# Fitting a nanobody to a helical surface of Fic

A helical surface that mixes hydrocarbon with charge poses a chemical problem: a binder must cover the nonpolar side chains while leaving their charged neighbors either water or a polar partner. The cell filamentation protein Fic from Corynebacterium presents such a surface, with valines and leucines lying among glutamates and arginines.

Target sequence: MTPEQLLLVAREFCAQHKVTVTNFGALVAAASLSTAKMEGIAIHGNRVQAARAMRDLLVAYPALNAHNDAFATVCARVYMEIEDRLSLR

Starting nanobody: QVQLVESGGGLVQAGGSLRLSCTASGYTGFVFAQAWYRQAPGKERELVAAIRISGSTEYADSVKGRFTISRDNTKNTVSLQMDSLKPEDTAVYYCNARGVDFITGSIERFWGQGTQVTVSS

Structure prediction before any mutation:
């Protein structure tokens, strides 16, 4: 997931919950964690582990002024759907 | 609560064009993918085109090169430009949206009521 995609999620979430982004660095860190690699090998063994790591990062390092637990869950769920190909059947 | 409002269907001669539009409203979540499906009488509903927030698209083989899906990320509006229409494109076209609920985190799928597209020879 790119920082730009995560920002799209954050903007819609913030509009709905009447909150603001107070730490854009947390968004960049969460997006970077979701694609992190070491020597060309993904740091997370699978998508579920990457999604959990993103969620846990956003809980520990909040991006918003409120509702960060719910936001972290949503971001992890969107990550799972973006990284999965559409099942077209 | 969620409403998908479809428009742009109708009757057109073979070789003609139509543009379908669909706007999602009333959803308290994030729409991450939108699609058009179609169903002709006596056939199963089939995917026509899909688009994700990344801009990644997918098309049925039968419509590649003739149909174009596009999305306005700011309005949750998906459009299907249909060019070079053929009689076999005659079907009810359904808008579909997939999203993540902001409160529950659940994956949800929504369907429009459908719009008739009829292509005469």
């Amino acid at each position: 997931m790119t920082p730009e995609q995560l920002l799209l999620v954050a903007r819609e979430f913030c509009a709905q919950h009447k909150v603001t982004v107070t730490n854009f660095g947390a968004l960049v860190a969460a997006a970077s964690l979701s694609t992190a690699k070491m020597e060309g090998i993904a740091i997370h063994g699978n998508r579920v582990q990457a999604a959990r790591a993103m969620r846990d990062l956003l809980v520990a390092y909040p991006a918003l002024n409120a509702h960060n637990d719910a936001f972290a869950t949503v971001c992890a769920r969107v990550y799972m759907e973006i990284e999965d190909r559409l099942s077209l059947r | 609560q969620v409403q998908l409002v479809e428009s742009g269907g109708g009757l057109v001669q073979a070789g003609g064009s139509l543009r379908l539009s669909c706007t999602a409203s009333g959803y308290t979540g994030f729409v991450f993918a939108q699609a058009w499906y179609r169903q002709a009488p006596g056939k199963e509903r089939e995917l026509v085109a899909a688009i994700r927030i990344s801009g990644s698209t997918e098309y049925a083989d039968s419509v590649k090169g003739r149909f174009t899906i596009s999305r306005d990320n700011t309005k949750n509006t998906v459009s299907l430009q249909m060019d070079s229409l053929k009689p076999e494109d005659t079907a009810v076209y359904y808008c579909n949206a997939r999203g993540v609920d902001f409160i529950t985190g659940s994956i949800e799928r929504f369907w429009g009521q459908g719009t008739q597209v009829t292509v005469s020879s």

All structures and binding effects here are computed, and none has been tested by experiment. Numbering is sequential along each chain, without an antibody scheme. Each round mutates the parent, the best binder so far.

## Round 1: A50K

A50, in the binder's CDR2 loop, rests against target L88. A50K is predicted to make the binder less potent than the parent. The lysine finds no lasting contact, probably because a long, charged side chain suits the leucine poorly. Alanine stays.

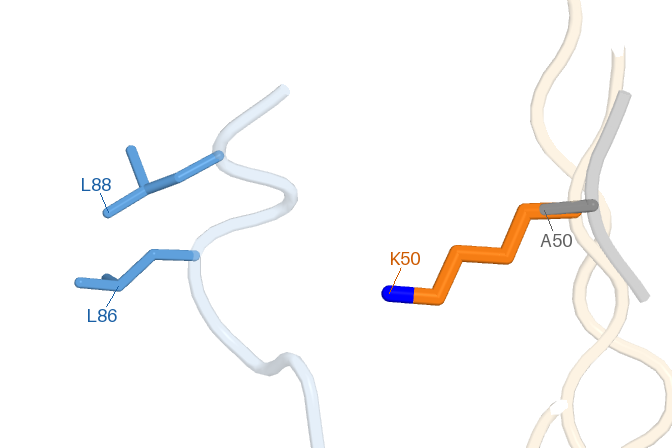
A50K beside target L86 and L88, with the old side chain gray, the new one orange and target residues blue. Here and below, any dashes link polar atoms that lie close in one sampled model; the text follows the consensus of the predictions, so the two can differ.

## Round 2: T28V+F32L+F102L+G105P

T28 touches target Q16, F32 meets target E81, and F102 spans target E12, F13, Q16, H17 and V74. The G105 backbone hydrogen-bonds to target R77. With these mutations, the complex is expected to be less stable, and the parent stands. V28 loses its contact, L102 covers less surface, and P105 trades the hydrogen bond for packing against target V74. Any of these may contribute.

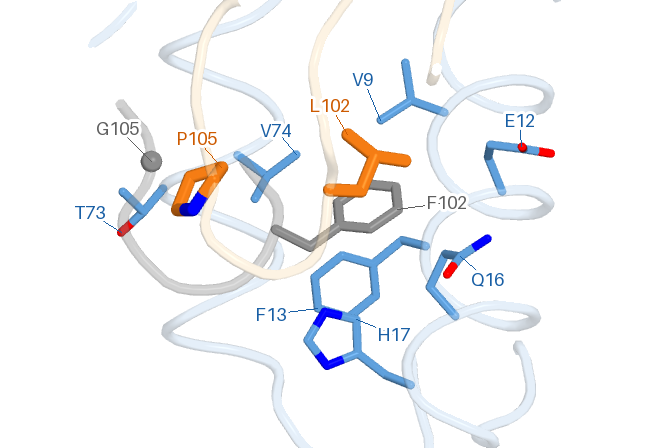
F102L+G105P near target E12, F13, H17 and V74.

## Round 3: T28S+G29R

In CDR1, T28 lies against target Q16, while G29 grazes target E12. In a word, the prediction is worse, so neither mutation is kept. S28 only brushes its partner, R29 forms no salt bridge, and F102 loses target H17. Packing seems to be lost without compensation.

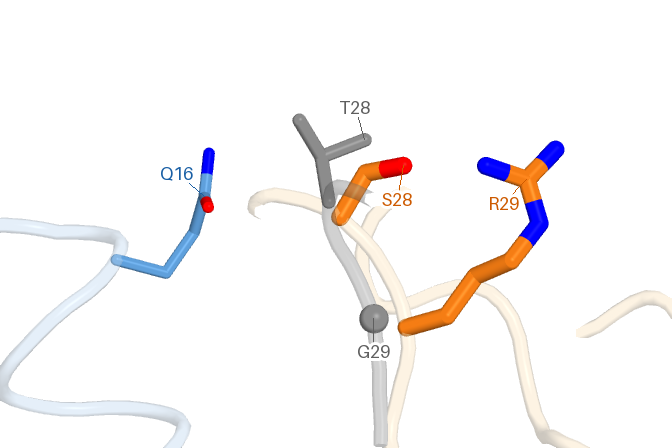
T28S+G29R near target Q16.

## Round 4: R52Y+R98K

R52 hydrogen-bonds to the target backbone at D84 and R85, whereas R98 scarcely reaches target L86 and S87. The pair lowers predicted potency and is dropped. Y52 leans on target R85, and K98 forms a salt bridge with target E81. These gains apparently cannot repay the lost hydrogen bonds and reduced packing by binder I53 and V100.

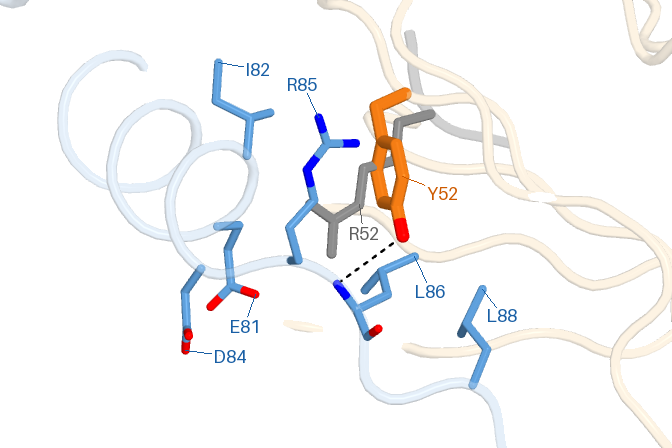
R52Y near target D84, R85 and L86.

## Round 5: V31I+I53F+S54G+G105P

I53 contacts target Q5 and I82, and G105 bonds to target R77. V31 and S54 skim target E12 and Q5, respectively. The modeled complex is less stable with this set, which is discarded. F53 adds target L8 and V9, but binder F30 loses that same leucine and V100 loses target V78, possibly offsetting the gain.

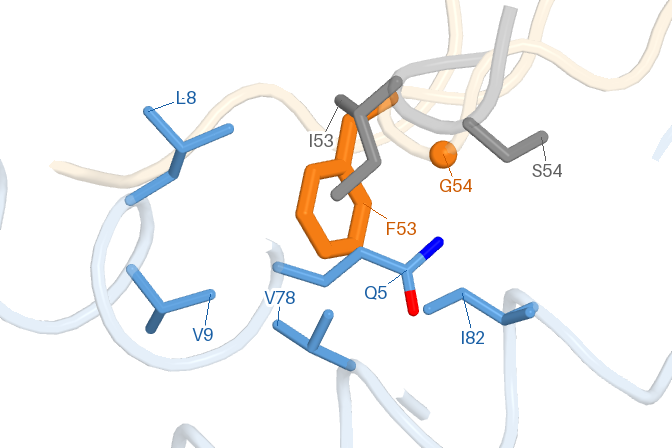
I53F+S54G near target Q5, L8, V9 and I82.

## Round 6: I53F+S54D+E58I+F102L

I53 touches target Q5 and I82, and F102 covers the patch around target F13. S54 grazes target Q5, as E58 does target L86 and L88. The computed verdict is better, and this variant becomes the parent.

The binder shifts. F53 lies across target Q5, L8 and V9, D54 hydrogen-bonds to target Q5, and the L102 backbone bonds to target H17. I58 has no steady partner. F32 gains target V78 and I82, and Y37 bonds to the backbone of target L86, while T28 and F30 lose packing. Aspartate is a plausible acceptor for glutamine's amide, but no single mutation can be credited.

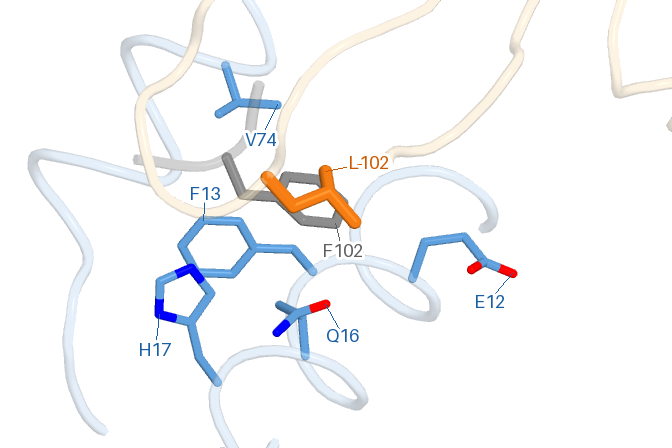
F102L near target E12, F13, Q16 and H17.

## Round 7: G105P

G105, in CDR3, hydrogen-bonds through its backbone to target R77. Proline is predicted to render the binder less potent, so glycine remains. P105 keeps the bond and adds packing against target T73 and V74, so the contacts do not explain the result. Its ring may restrict a loop conformation that glycine permits.

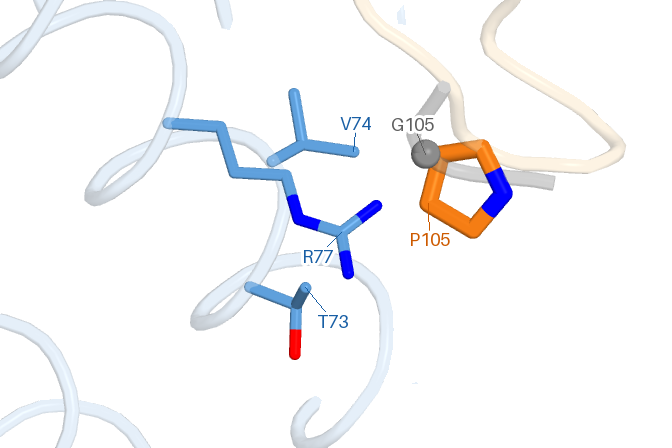
G105P near target T73, V74 and R77.

## Round 8: L102S+I107V

L102 rests on target E12, F13 and Q16, and I107 on target R77 and E81. With both mutations, the complex is expected to be about as stable as before, and the parent is retained. S102 hydrogen-bonds to target H17, while V107 keeps only target E81. As the binder shifts, target V78 passes from binder F32 to F30. Gains and losses appear to balance.

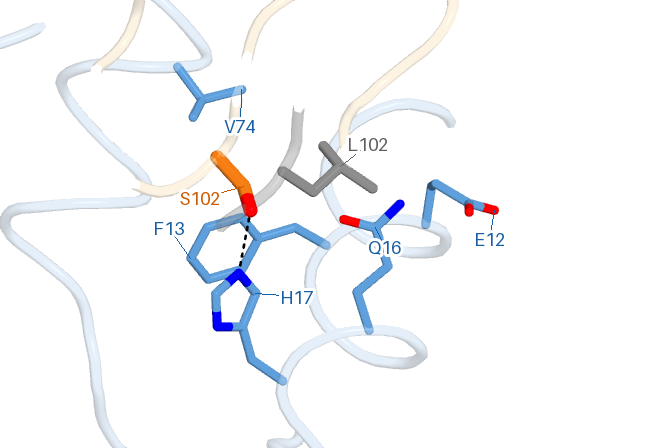
L102S near target F13, Q16 and H17.

## Round 9: R98A+L102T+S106D+R109H

In this parent, R98 and R109 both form salt bridges with target E81, and R98 also bonds to the target backbone. L102 covers the patch around target F13, and S106 grazes target R77. The prediction is worse, and the set is left behind. T102 hydrogen-bonds to target Q16 and H17, but A98 and D106 hold nothing and H109 makes only glancing contact. Losing both salt bridges is a plausible cause.

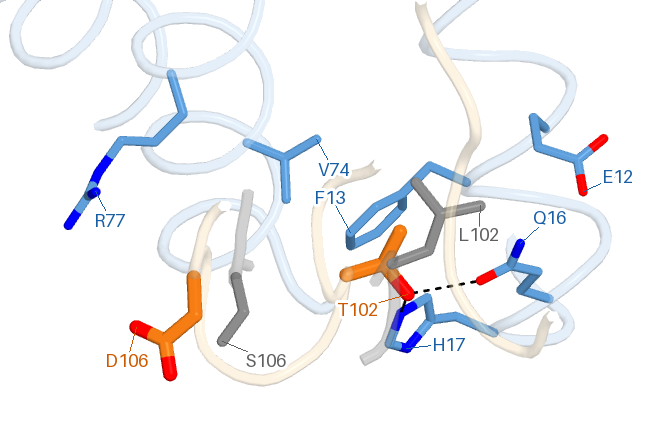
L102T+S106D near target F13, Q16, H17 and R77.

## Round 10: F30K+F32A+F53T+I107D

F30 meets target E12; F32 covers target V78, E81 and I82; F53 covers target Q5, L8 and V9; and I107 touches target R77 and E81. These mutations make the binder far less potent in the prediction and are rejected. The variant cannot be placed reliably, so its contacts are unknown. Removing three aromatic rings while adding charges probably dismantles the nonpolar interface.

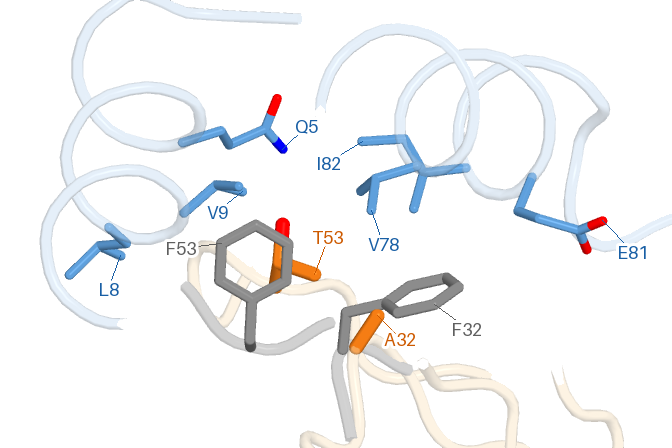
F53T+F32A, overlaid on the parent's pose, near target L8, V9, V78 and I82.

## Round 11: I103V

I103 lies against target Q16. With valine, the modeled complex is about equally stable, and the parent stays. V103 preserves the contact, suggesting that isoleucine's extra carbon contributes little.

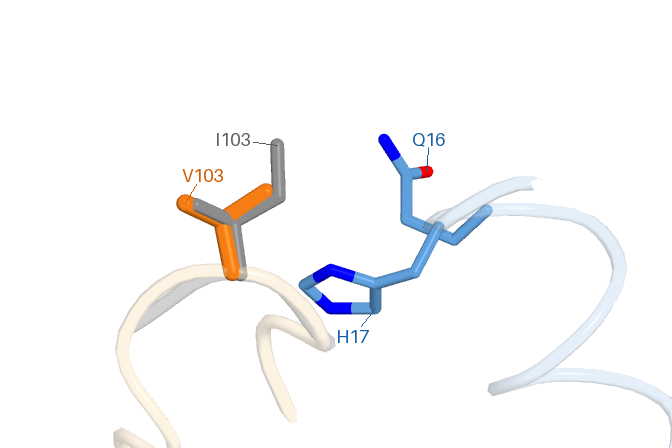
I103V near target Q16 and H17.

## Round 12: F30D

The F30 ring rests on target E12. The computed verdict on aspartate is far worse, and it is not adopted. No dependable binding arrangement emerges. The likely reason is that a broad packing surface gives way to a short carboxylate, which would repel the target's glutamate.

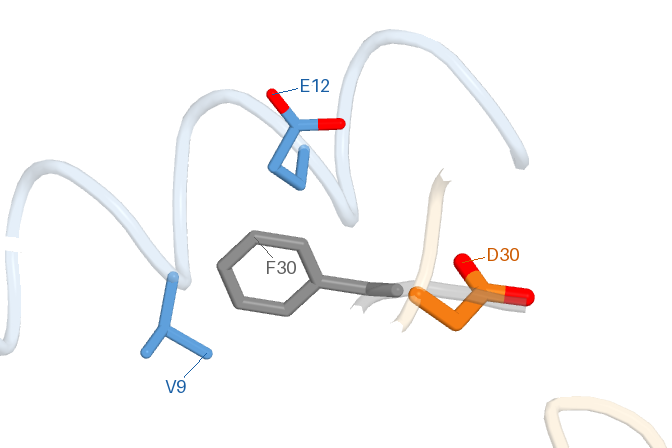
F30D, overlaid on the parent's pose, near target V9 and E12.

## Round 13: R52I+R109H

R52 now only brushes target Q5 and I82, while R109 forms a salt bridge with target E81. The pair is predicted to make the binder more potent, giving a new parent. I52 settles against target L86 and H109 hydrogen-bonds to target E81, although F32 loses target I82. Replacing an underused charge with hydrocarbon may suit this nonpolar patch. Unlike in round 9, binder R98 remains available to pair with the glutamate.

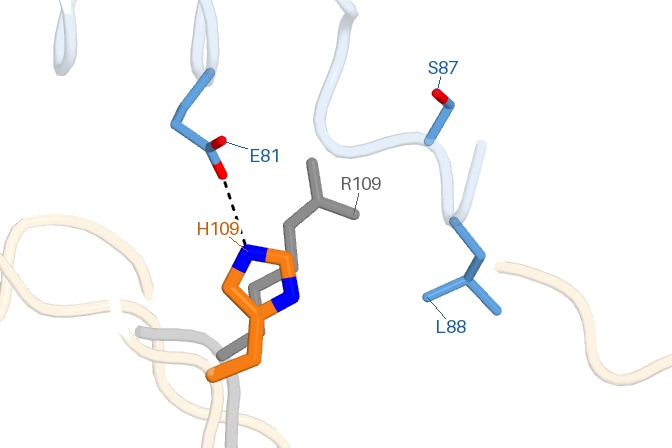
R109H near target E81, S87 and L88.

## Round 14: F30W

F30 packs against target E12 alone. With tryptophan, the complex is expected to be more stable, and the mutation is carried forward. W30 reaches target V9 as well, so its larger ring probably buries more nonpolar surface. F32 regains target I82 and L47 meets target L88, while binder A33, Y37 and R45 lose contacts near the target's C-terminus.

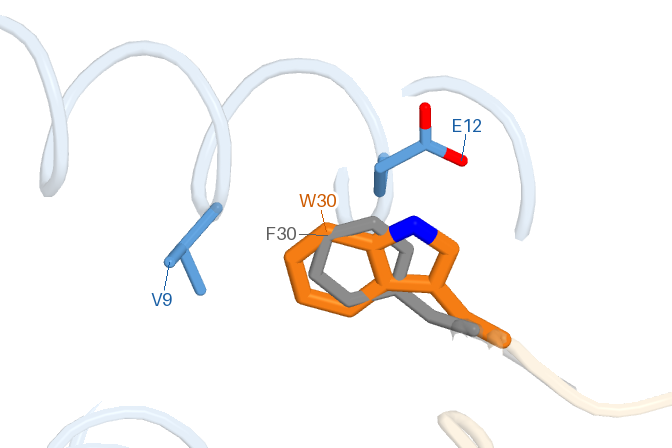
F30W near target V9 and E12.

## Round 15: F32L+F53H+Y59H+L102I

F32 covers target V78, E81 and I82, and F53 covers target Q5, L8 and V9. Y59 skims target L88, and L102 sits by target F13. The prediction is far worse, leaving the parent in place. The modeled arrangement is too uncertain to assign contacts. Weakening both phenylalanine sites may be responsible, though no mutation is isolated.

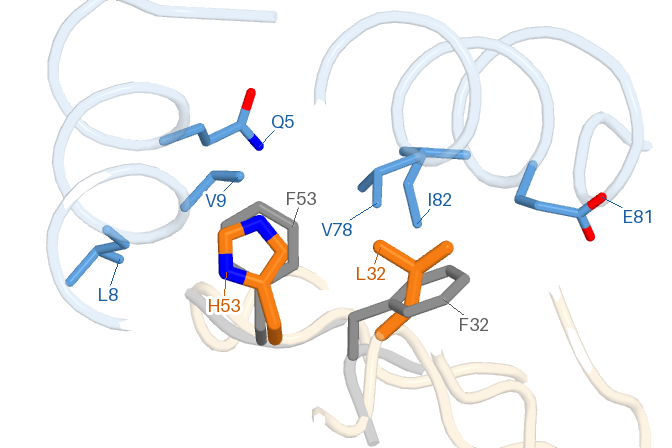
F53H+F32L, overlaid on the parent's pose, near target L8, V9, V78 and I82.

## Round 16: W30L

W30 lies across target V9 and E12. Leucine lowers predicted potency, so tryptophan stays. L30 touches the same residues, while I52 loses a contact with target I82. Leucine presumably covers the site less fully than a broad, flat ring.

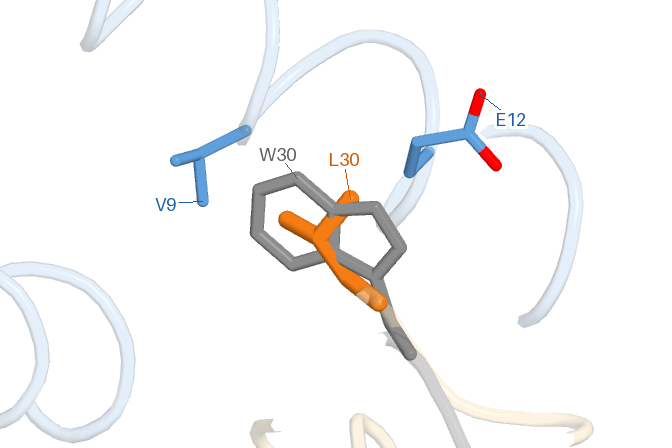
W30L near target V9 and E12.

## Round 17: R98K+L102I+I103V+S106N

R98 pairs with target E81 and rests on target L86. L102 touches target E12, F13 and Q16, I103 shares that glutamine, and S106 grazes target R77. With these mutations, the complex is expected to be less stable, and the parent is kept. K98 retains the salt bridge but loses the leucine and approaches the like charge of target R85. I102 loses target E12, and V103 loses target Q16. Repulsion and thinner packing may both contribute.

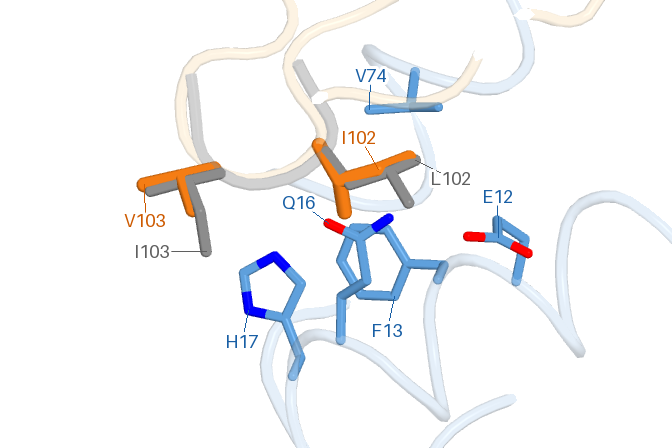
L102I+I103V near target E12, F13, Q16 and H17.

## F30W+R52I+I53F+S54D+E58I+F102L+R109H

The best design combines rounds 6, 13 and 14. It is predicted to bind far better than the start, through a confidently modeled interface.

Final sequence: QVQLVESGGGLVQAGGSLRLSCTASGYTGWVFAQAWYRQAPGKERELVAAIIFDGSTIYADSVKGRFTISRDNTKNTVSLQMDSLKPEDTAVYYCNARGVDLITGSIEHFWGQGTQVTVSS

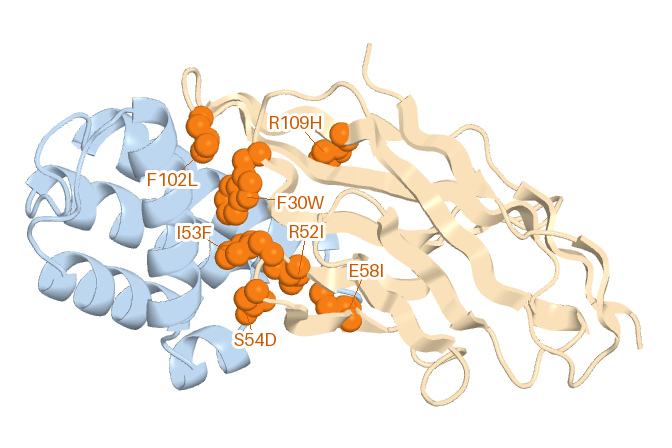
The final complex, with the target pale blue, the binder pale orange and side chains that differ from the start as orange spheres.

The predictions favor aromatic rings over the target's nonpolar helical surface: W30 on target V9 and E12, F53 on target L8 and V9, and F32 on target V78 and I82. Evidence is cleanest at binder position 30, where tryptophan surpasses phenylalanine and leucine. Support for the other rings comes from combined mutations.

Around them, the favored design places D54 against target Q5, R98 and H109 against target E81, and nonpolar I52 beside target I82. Binder position 102 appears more tolerant, with leucine packing near target F13 and bonding through its backbone to target H17.

The predictions argue against aspartate at binder position 30, lysine at 50 and proline at 105, and against combinations that remove R98 or replace several interface rings at once.